Designing a minibinder for a DUF2384 domain-containing protein

The target is a DUF2384 domain-containing protein from Rhodoferax sp.

Target sequence: MPVTASVPTTQPDPGIVLAKATLKAATLLGFTGTVLGKVIGLSEASISRIGMGGRPLQPHTKEGELAALLVRTFSALDAMVGNDPQCRLAWLTSHNKALNGTPKDLMQTVQGLVLVTGYLDSMRTKI

Starting binder: MPYRKKMTPKQRKEFKRLAYALASLVEEYLAAYKKGDPEKAEKLAEEIFEVLEELDELPKEAA

Co-folded model of the target and the binder:
């Protein structure tokens, strides 16, 4: 049997890496699997399988694109409200007059997720 | 562990940097995947994994 001088480096599975990033962001936002599923358009059962490593989250799907937007929303929120996880949670669960809704609820629709992300992006660069 | 340590100001700055890097790398990863550039996508996936490990090494403040 031929033995190559170089063995392919073990690489993170692309679908698993996006799933890990998405689950990390959801956890830091305080989202349940049910809420995460509504944000990215998957059932709670599919979210559970993703969390157990039994299903990848493919980057070329609508769910993958929504997941990337969720990760962006987390980063923008963290930049805006500073270092306090309780401030993040309070912001997400309180009615926001500029958005005309509760950010956590808005994020469970595609249009609402885009609105929240854009709002946070505009706020973090106010200078 | 029942211990929930608060981050120092330095660790919080690092957390912010890592959170921004994570979002940027995920976007670049999707772009590389759409372009059909598997070598770039693989490199970006490795960078994302490293950022996730660094985030996990910071004190846990999960709600």
């Amino acid at each position: 049997m031929p033995v190559t001088a170089s063995v392919p480096t073990t690489q993170p599975d692309p679908g698993i890496v996006l799933a890990k990033a998405t689950l990390k962001a959801a956890t830091l936002l305080g989202f349940t699997g049910t809420v995460l599923g509504k944000v990215i358009g998957l059932s709670e059962a599919s979210i559970s399988r993703i969390g157990m490593g039994g299903r990848p989250l493919q980057p070329h799907t609508k769910e993958g694109e929504l997941a990337a937007l969720l990760v962006r929303t987390f980063s923008a929120l963290d930049a805006m409200v500073g270092n306090d996880p309780q401030c993040r949670l309070a912001w997400l669960t309180s009615h926001n007059k500029a958005l005309n809704g509760t950010p956590k609820d808005l994020m469970q629709t595609v249009q609402g997720l885009v609105l929240v992300t854009g709002y946070l992006d505009s706020m973090r660069t106010k200078i | 562990m029942p211990y929930r340590k608060k981050m120092t100001p330095k660790q919080r700055k690092e957390f912010k940097r890592l959170a921004y890097a994570l979002a940027s790398l995920v976007e670049e990863y999707l772009a590389a995947y759409k372009k059909g550039d598997p070598e770039k996508a693989e490199k970006l996936a490795e960078e994302i994994f490293e950022v996730l490990e660094e985030l996990d090494e910071l004190p846990k403040e999960a709600a």

Every structure and outcome here is a computed prediction, and no binding has been measured.

The first design changes E to N at position 61, in the binder's second helix, and ranks about level with the start. E61 rests against target P85, whereas the shorter asparagine finds no lasting partner. That contact seems to count for little, and the starting binder remains the current lead.

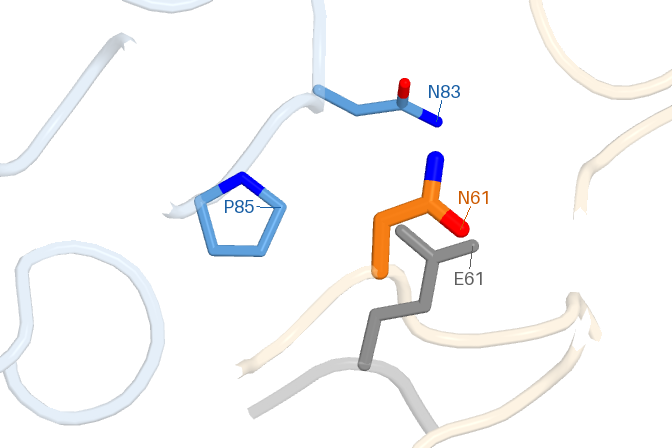
E to N at position 61 near target N83 and P85, with the old side chain gray, the new one orange and target residues blue. In every panel, a dashed line is a polar contact in that particular model; the description keeps to bonds found in a majority of the models.

Changing V to E at position 26, K to Y at position 34 and L to M at position 52 gives a far worse ranking. In the current lead, V26 touches target A68, K34 pairs with target E65, and L52 lies against target K20, A21 and K24. The new complex cannot be modelled reliably, so a penalty for burying charge or losing the salt bridge is only a guess.

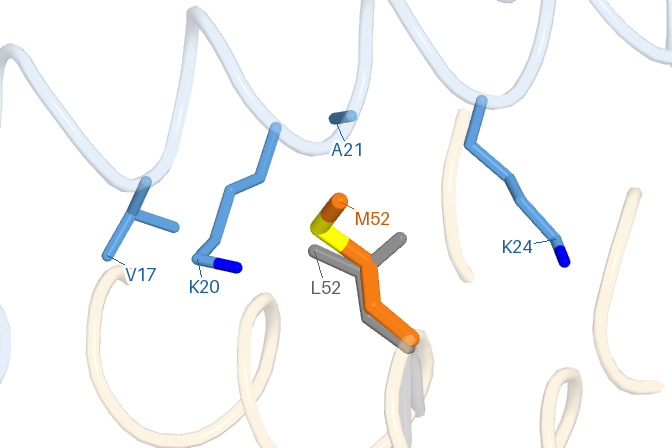
L to M at position 52, overlaid on the earlier pose beside target K20, A21 and K24.

With Y to D at position 20, in the first helix, the design ranks better. Tyrosine leans on target R124, while aspartate forms a salt bridge with it. Matching that positive charge probably explains the gain, which comes even though binder E61 leaves target P85. This design becomes the current lead.

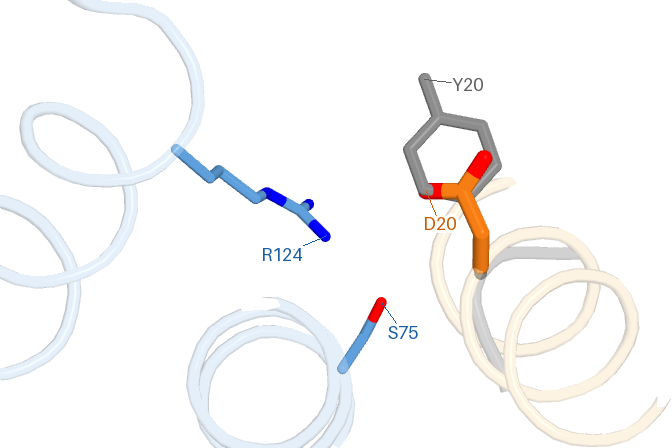
Y to D at position 20, with target S75 and R124.

A nearby substitution, L to K at position 22, ranks far worse. Leucine makes a hydrophobic contact with target V71, and with lysine the binder has no dependable placement. The likely cause is the cost of bringing a charged group into a nonpolar spot.

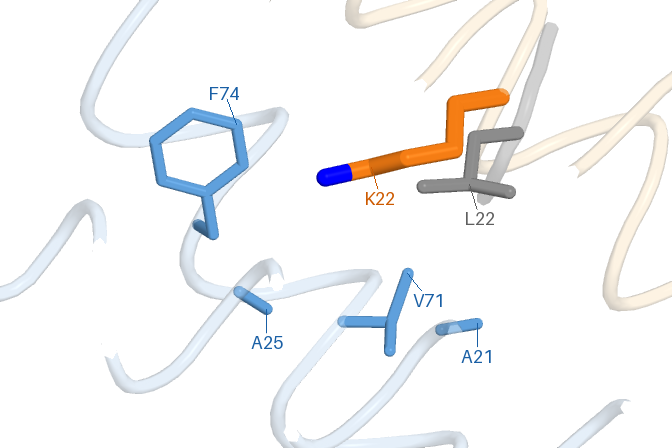
L to K at position 22, with target A21, V71 and F74.

The design with F to L at position 15 ranks worse than the current lead. From the first helix, the aromatic ring spans target L28, F74, D78 and N83, but leucine reaches only D78. Binder M7 also loses target N83. New contacts from the second helix to target K24 and P85 apparently cannot replace the ring's broad surface.

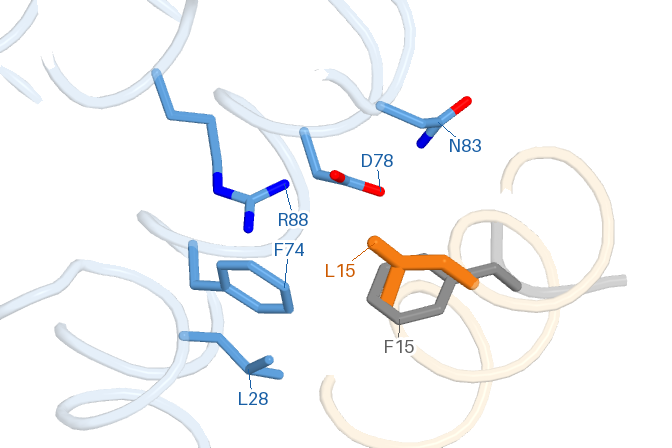
F to L at position 15, among target L28, F74, D78 and N83.

Together, A to L at position 19, F to Y at position 49 and D to E at position 56 rank far worse. All three keep their target partners, and L19 adds target D78. Elsewhere, binder F15, Y29 and L30 lose target N83, V17 and L18, respectively. The extra bulk may shift the helices, but the contacts do not readily explain so large a drop.

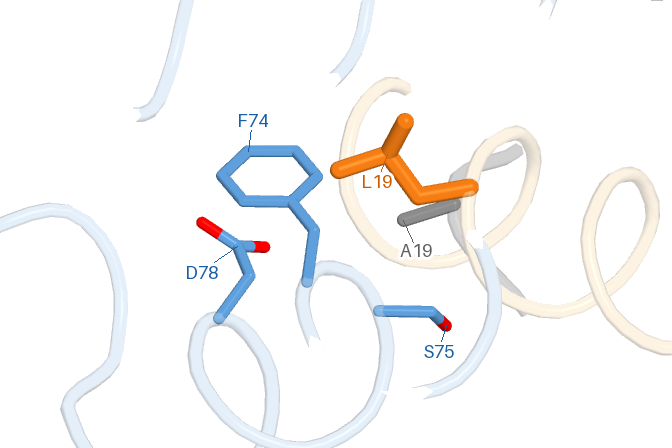
A to L at position 19, with target F74, S75 and D78.

Next come E to L at position 27, L to Q at position 30 and K to F at position 60, and the result ranks far worse. L27 still touches target R72 but cannot form a salt bridge. Q30 hydrogen bonds to the target backbone at P59 and G64 while giving up packing that includes target L18. F60 meets target T27 and removes a positive charge near target K24. The losses plausibly outweigh that relief, though no one substitution can be blamed.

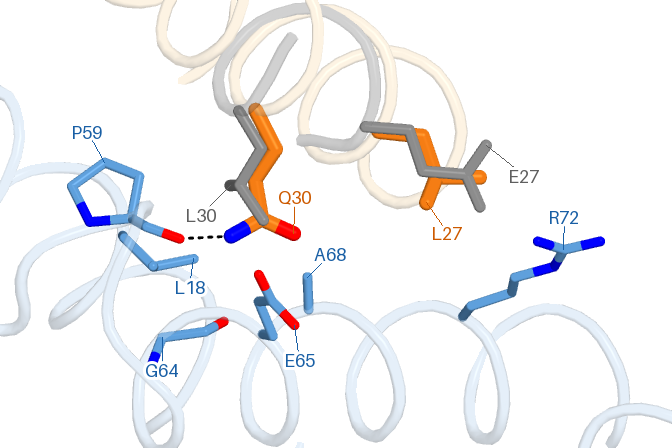
L to Q at position 30 and E to L at position 27, with target L18, P59, G64 and R72.

A design combining L to Y at position 30, A to G at position 45 and D to E at position 56 also ranks far worse. Its predicted arrangement is too uncertain to read. In the current lead, L30 nestles among target L18, P59, E65 and A68, A45 touches target V17, and D56 pairs with target K24. Tyrosine may crowd its site, and glycine may loosen the second helix.

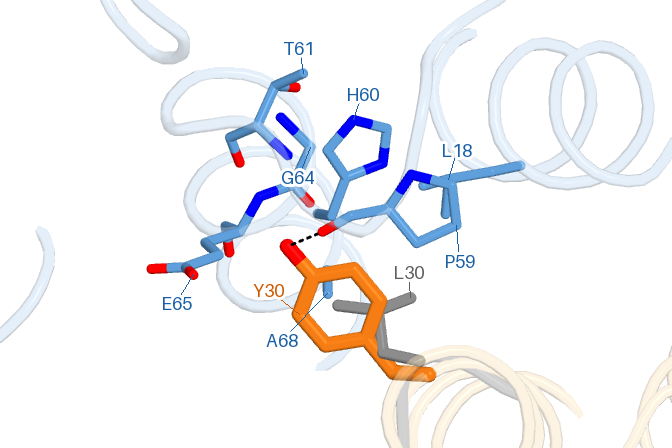
L to Y at position 30, with target L18, P59, E65 and A68.

The ranking is again far worse with L to I at position 22, Y to H at position 29 and A to I at position 45. No trustworthy complex emerges. The original residues meet nonpolar target surface, L22 at V71, Y29 at P14, V17 and P59, and A45 at V17. Isoleucine branches close to the backbone and might fit poorly, but its effect cannot be separated from that of histidine.

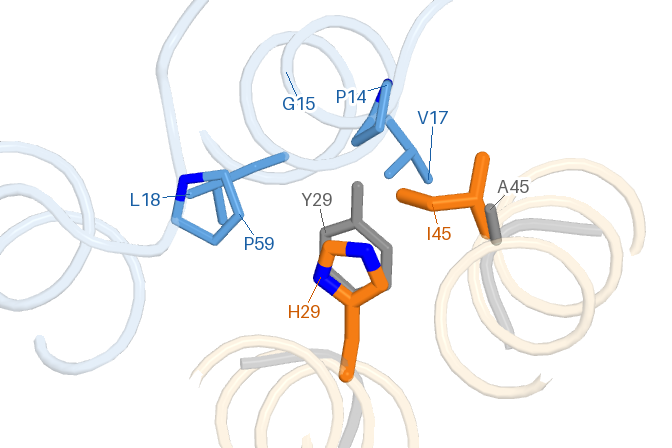
Y to H at position 29 and A to I at position 45, overlaid on the earlier pose near target P14, V17 and P59.

Substituting L to F at position 30, L to I at position 52 and P to A at position 59 ranks far worse too. F30 trades target L18 for G64, I52 no longer reaches target K24, and A59 drops a glancing contact with target N83. The replacements are all nonpolar, which suggests that shape matters as well as hydrophobicity.

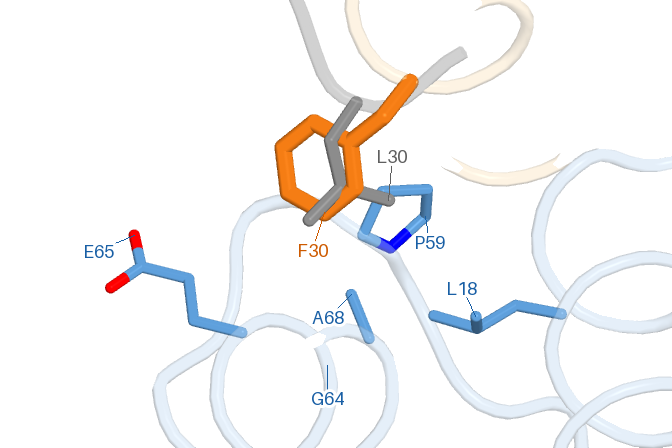
L to F at position 30, with target L18, P59, G64 and A68.

The design with Y to F at position 33, F to L at position 49 and P to E at position 59 ranks better. In the first helix, F33 keeps target P14 and P59 but lets go of H60. In the second, L49 keeps target V17 and exchanges K20 for P12. Binder E59 forms a salt bridge with target K24, where proline only grazed target N83. The added charge pair and the removal of a helix-straining proline may both help, but neither is tested alone. All three substitutions enter the current lead.

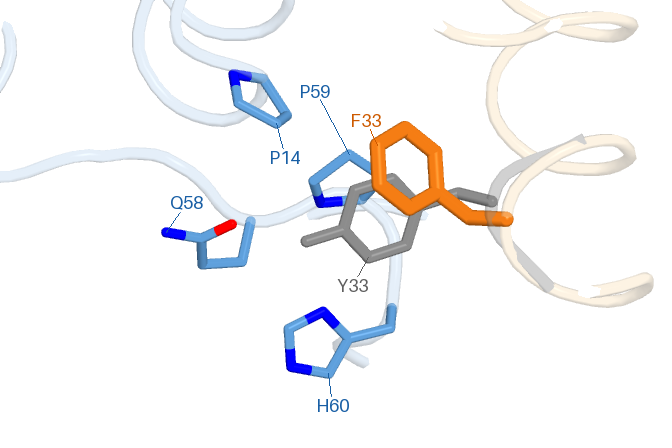
Y to F at position 33, with target P14, P59 and H60.

Changing R to E at position 4 leaves the ranking essentially unchanged. In this comparison neither side chain holds on to the target from its loop, which may be why reversing the charge matters little. The substitution is not kept.

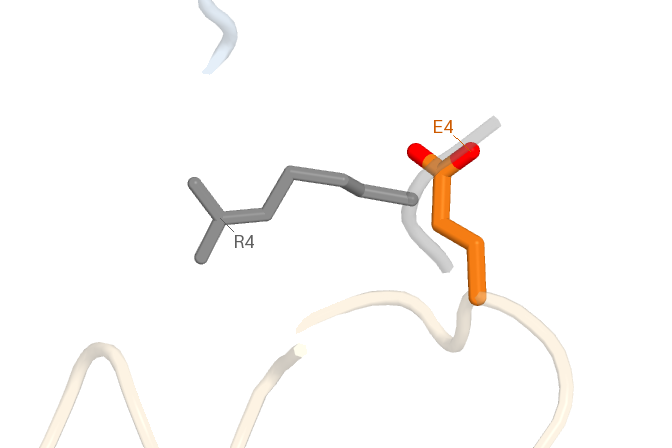
R to E at position 4, with no target residue near enough to draw.

Combining K to R at position 16, Y to E at position 29 and E to R at position 46 produces a design that ranks better. Like lysine, R16 touches target A79, but it adds a salt bridge to target D78 and a hydrogen bond to the S75 backbone, despite sitting near the target's positive R124. E29 keeps only the packing on target P14, losing a hydrogen bond and other packing. Position 46, previously unengaged, now hydrogen bonds to target Q11 and the T10 backbone and lies against P12. The long reach of the arginines may more than offset the lost ring. The set is carried forward as the current lead.

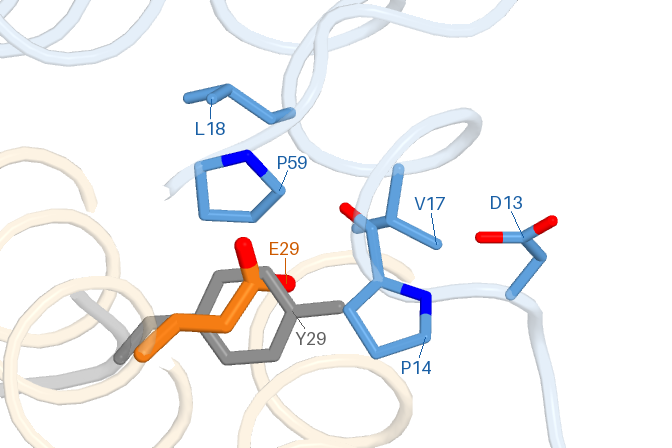
Y to E at position 29, with target P14, V17 and P59.

With D to I at position 20, A to I at position 23 and I to M at position 48, the design ranks worse. I20 forfeits the salt bridge to target R124 and the hydrogen bonds to S75. I23 spreads from target V71 to R72 and S75, and M48 keeps target V17. Extra packing seems a poor exchange for the polar contacts, consistent with the earlier gain from aspartate.

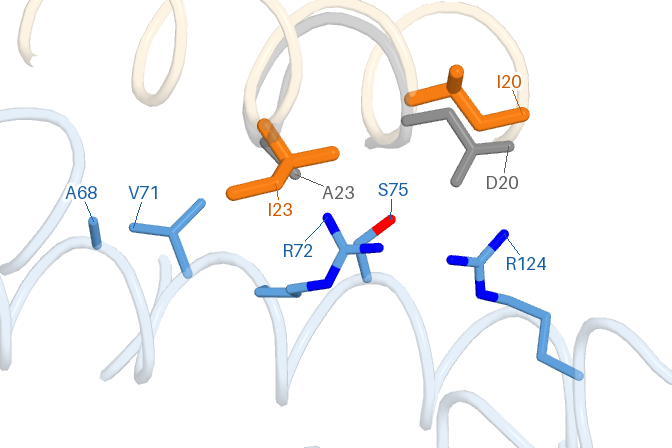
A to I at position 23 and D to I at position 20, with target V71, R72, S75 and R124.

A design carrying L to V at position 30, E to K at position 39 and E to A at position 42 ranks about the same, so the current lead stands. V30 retains only target P59, position 39 stays unengaged, and A42 merely brushes target Q11 and P14, where glutamate packed. Lost contact with target L18 is thus tolerable here, and is unlikely to explain the earlier drops by itself.

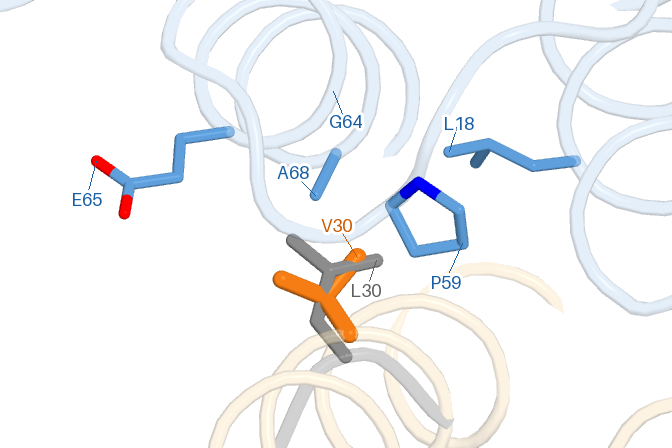
L to V at position 30, with target L18, P59, E65 and A68.

Making F to Q at position 15, A to G at position 41 and A to N at position 45 yields a far worse ranking. Q15 hydrogen bonds to target N83 but abandons L28, F74 and D78. G41 loses a faint touch on target P14, while N45 keeps its packing and adds a hydrogen bond to the target's P12 backbone. Losing the ring probably contributes, as it does with leucine, though the other substitutions may share the cost.

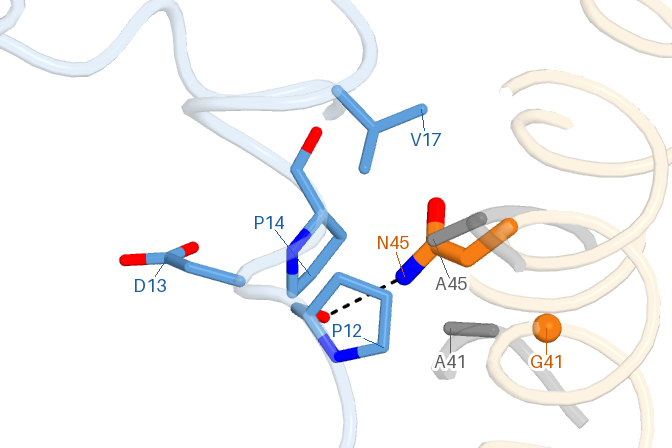
A to N at position 45 and A to G at position 41, with target P12, P14 and V17.

On its own, A to V at position 19 ranks on a par with the current lead and is not adopted. Valine packs against target F74 and S75, but the backbone hydrogen bonds between binder positions 19 and 20 and target S75 disappear. Gains and losses appear to cancel.

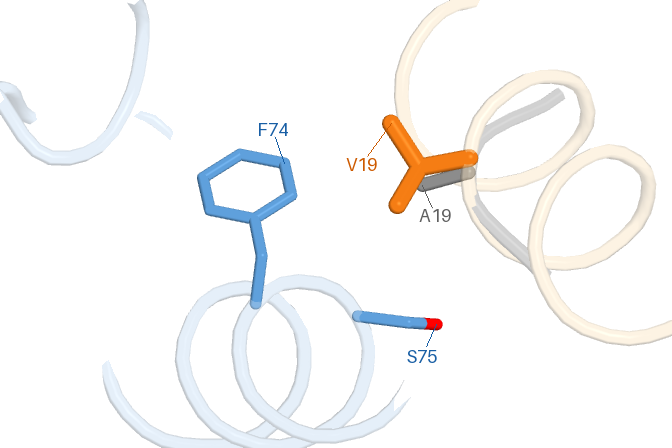
A to V at position 19, with target F74 and S75.

The best design overall ranks far better than the start, and its interface is predicted with confidence. Its new residues are R16, D20, E29, F33, R46, L49 and E59.

Final binder: MPYRKKMTPKQRKEFRRLADALASLVEEELAAFKKGDPEKAEKLAREILEVLEELDELEKEAA

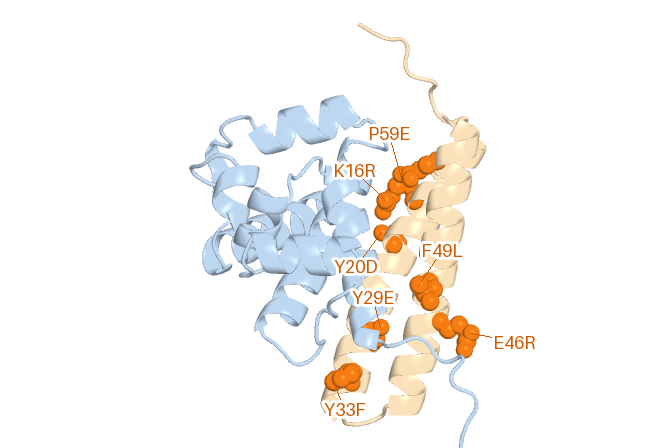
The whole final complex, with the target pale blue, the binder pale orange and side chains that differ from the start as orange spheres.

The predictions favor two helices that present nonpolar side chains bordered by matching charges. Single substitutions give the clearest preferences: an aromatic ring at binder position 15 against target L28 and F74, aspartate at 20 facing target R124, and leucine rather than lysine at 22 against target V71. Binder L30, F33, A45, I48, L49 and L52 extend the packing across the target's P14, V17, A21 and P59.

Grouped substitutions support, less directly, arginine at binder position 16 for target D78, arginine at 46 for the target's T10 to P12 loop, and glutamate at 59 joining D56 at target K24. The best design also preserves the salt bridges from binder E27 and K34 to target R72 and E65. Valine is tolerated at binder positions 19 and 30. The predictions argue against removing the ring at 15, removing the acid at 20 or putting lysine at 22, and, on evidence from combinations only, against aromatic or polar residues at 30 and against replacing A45 or L52.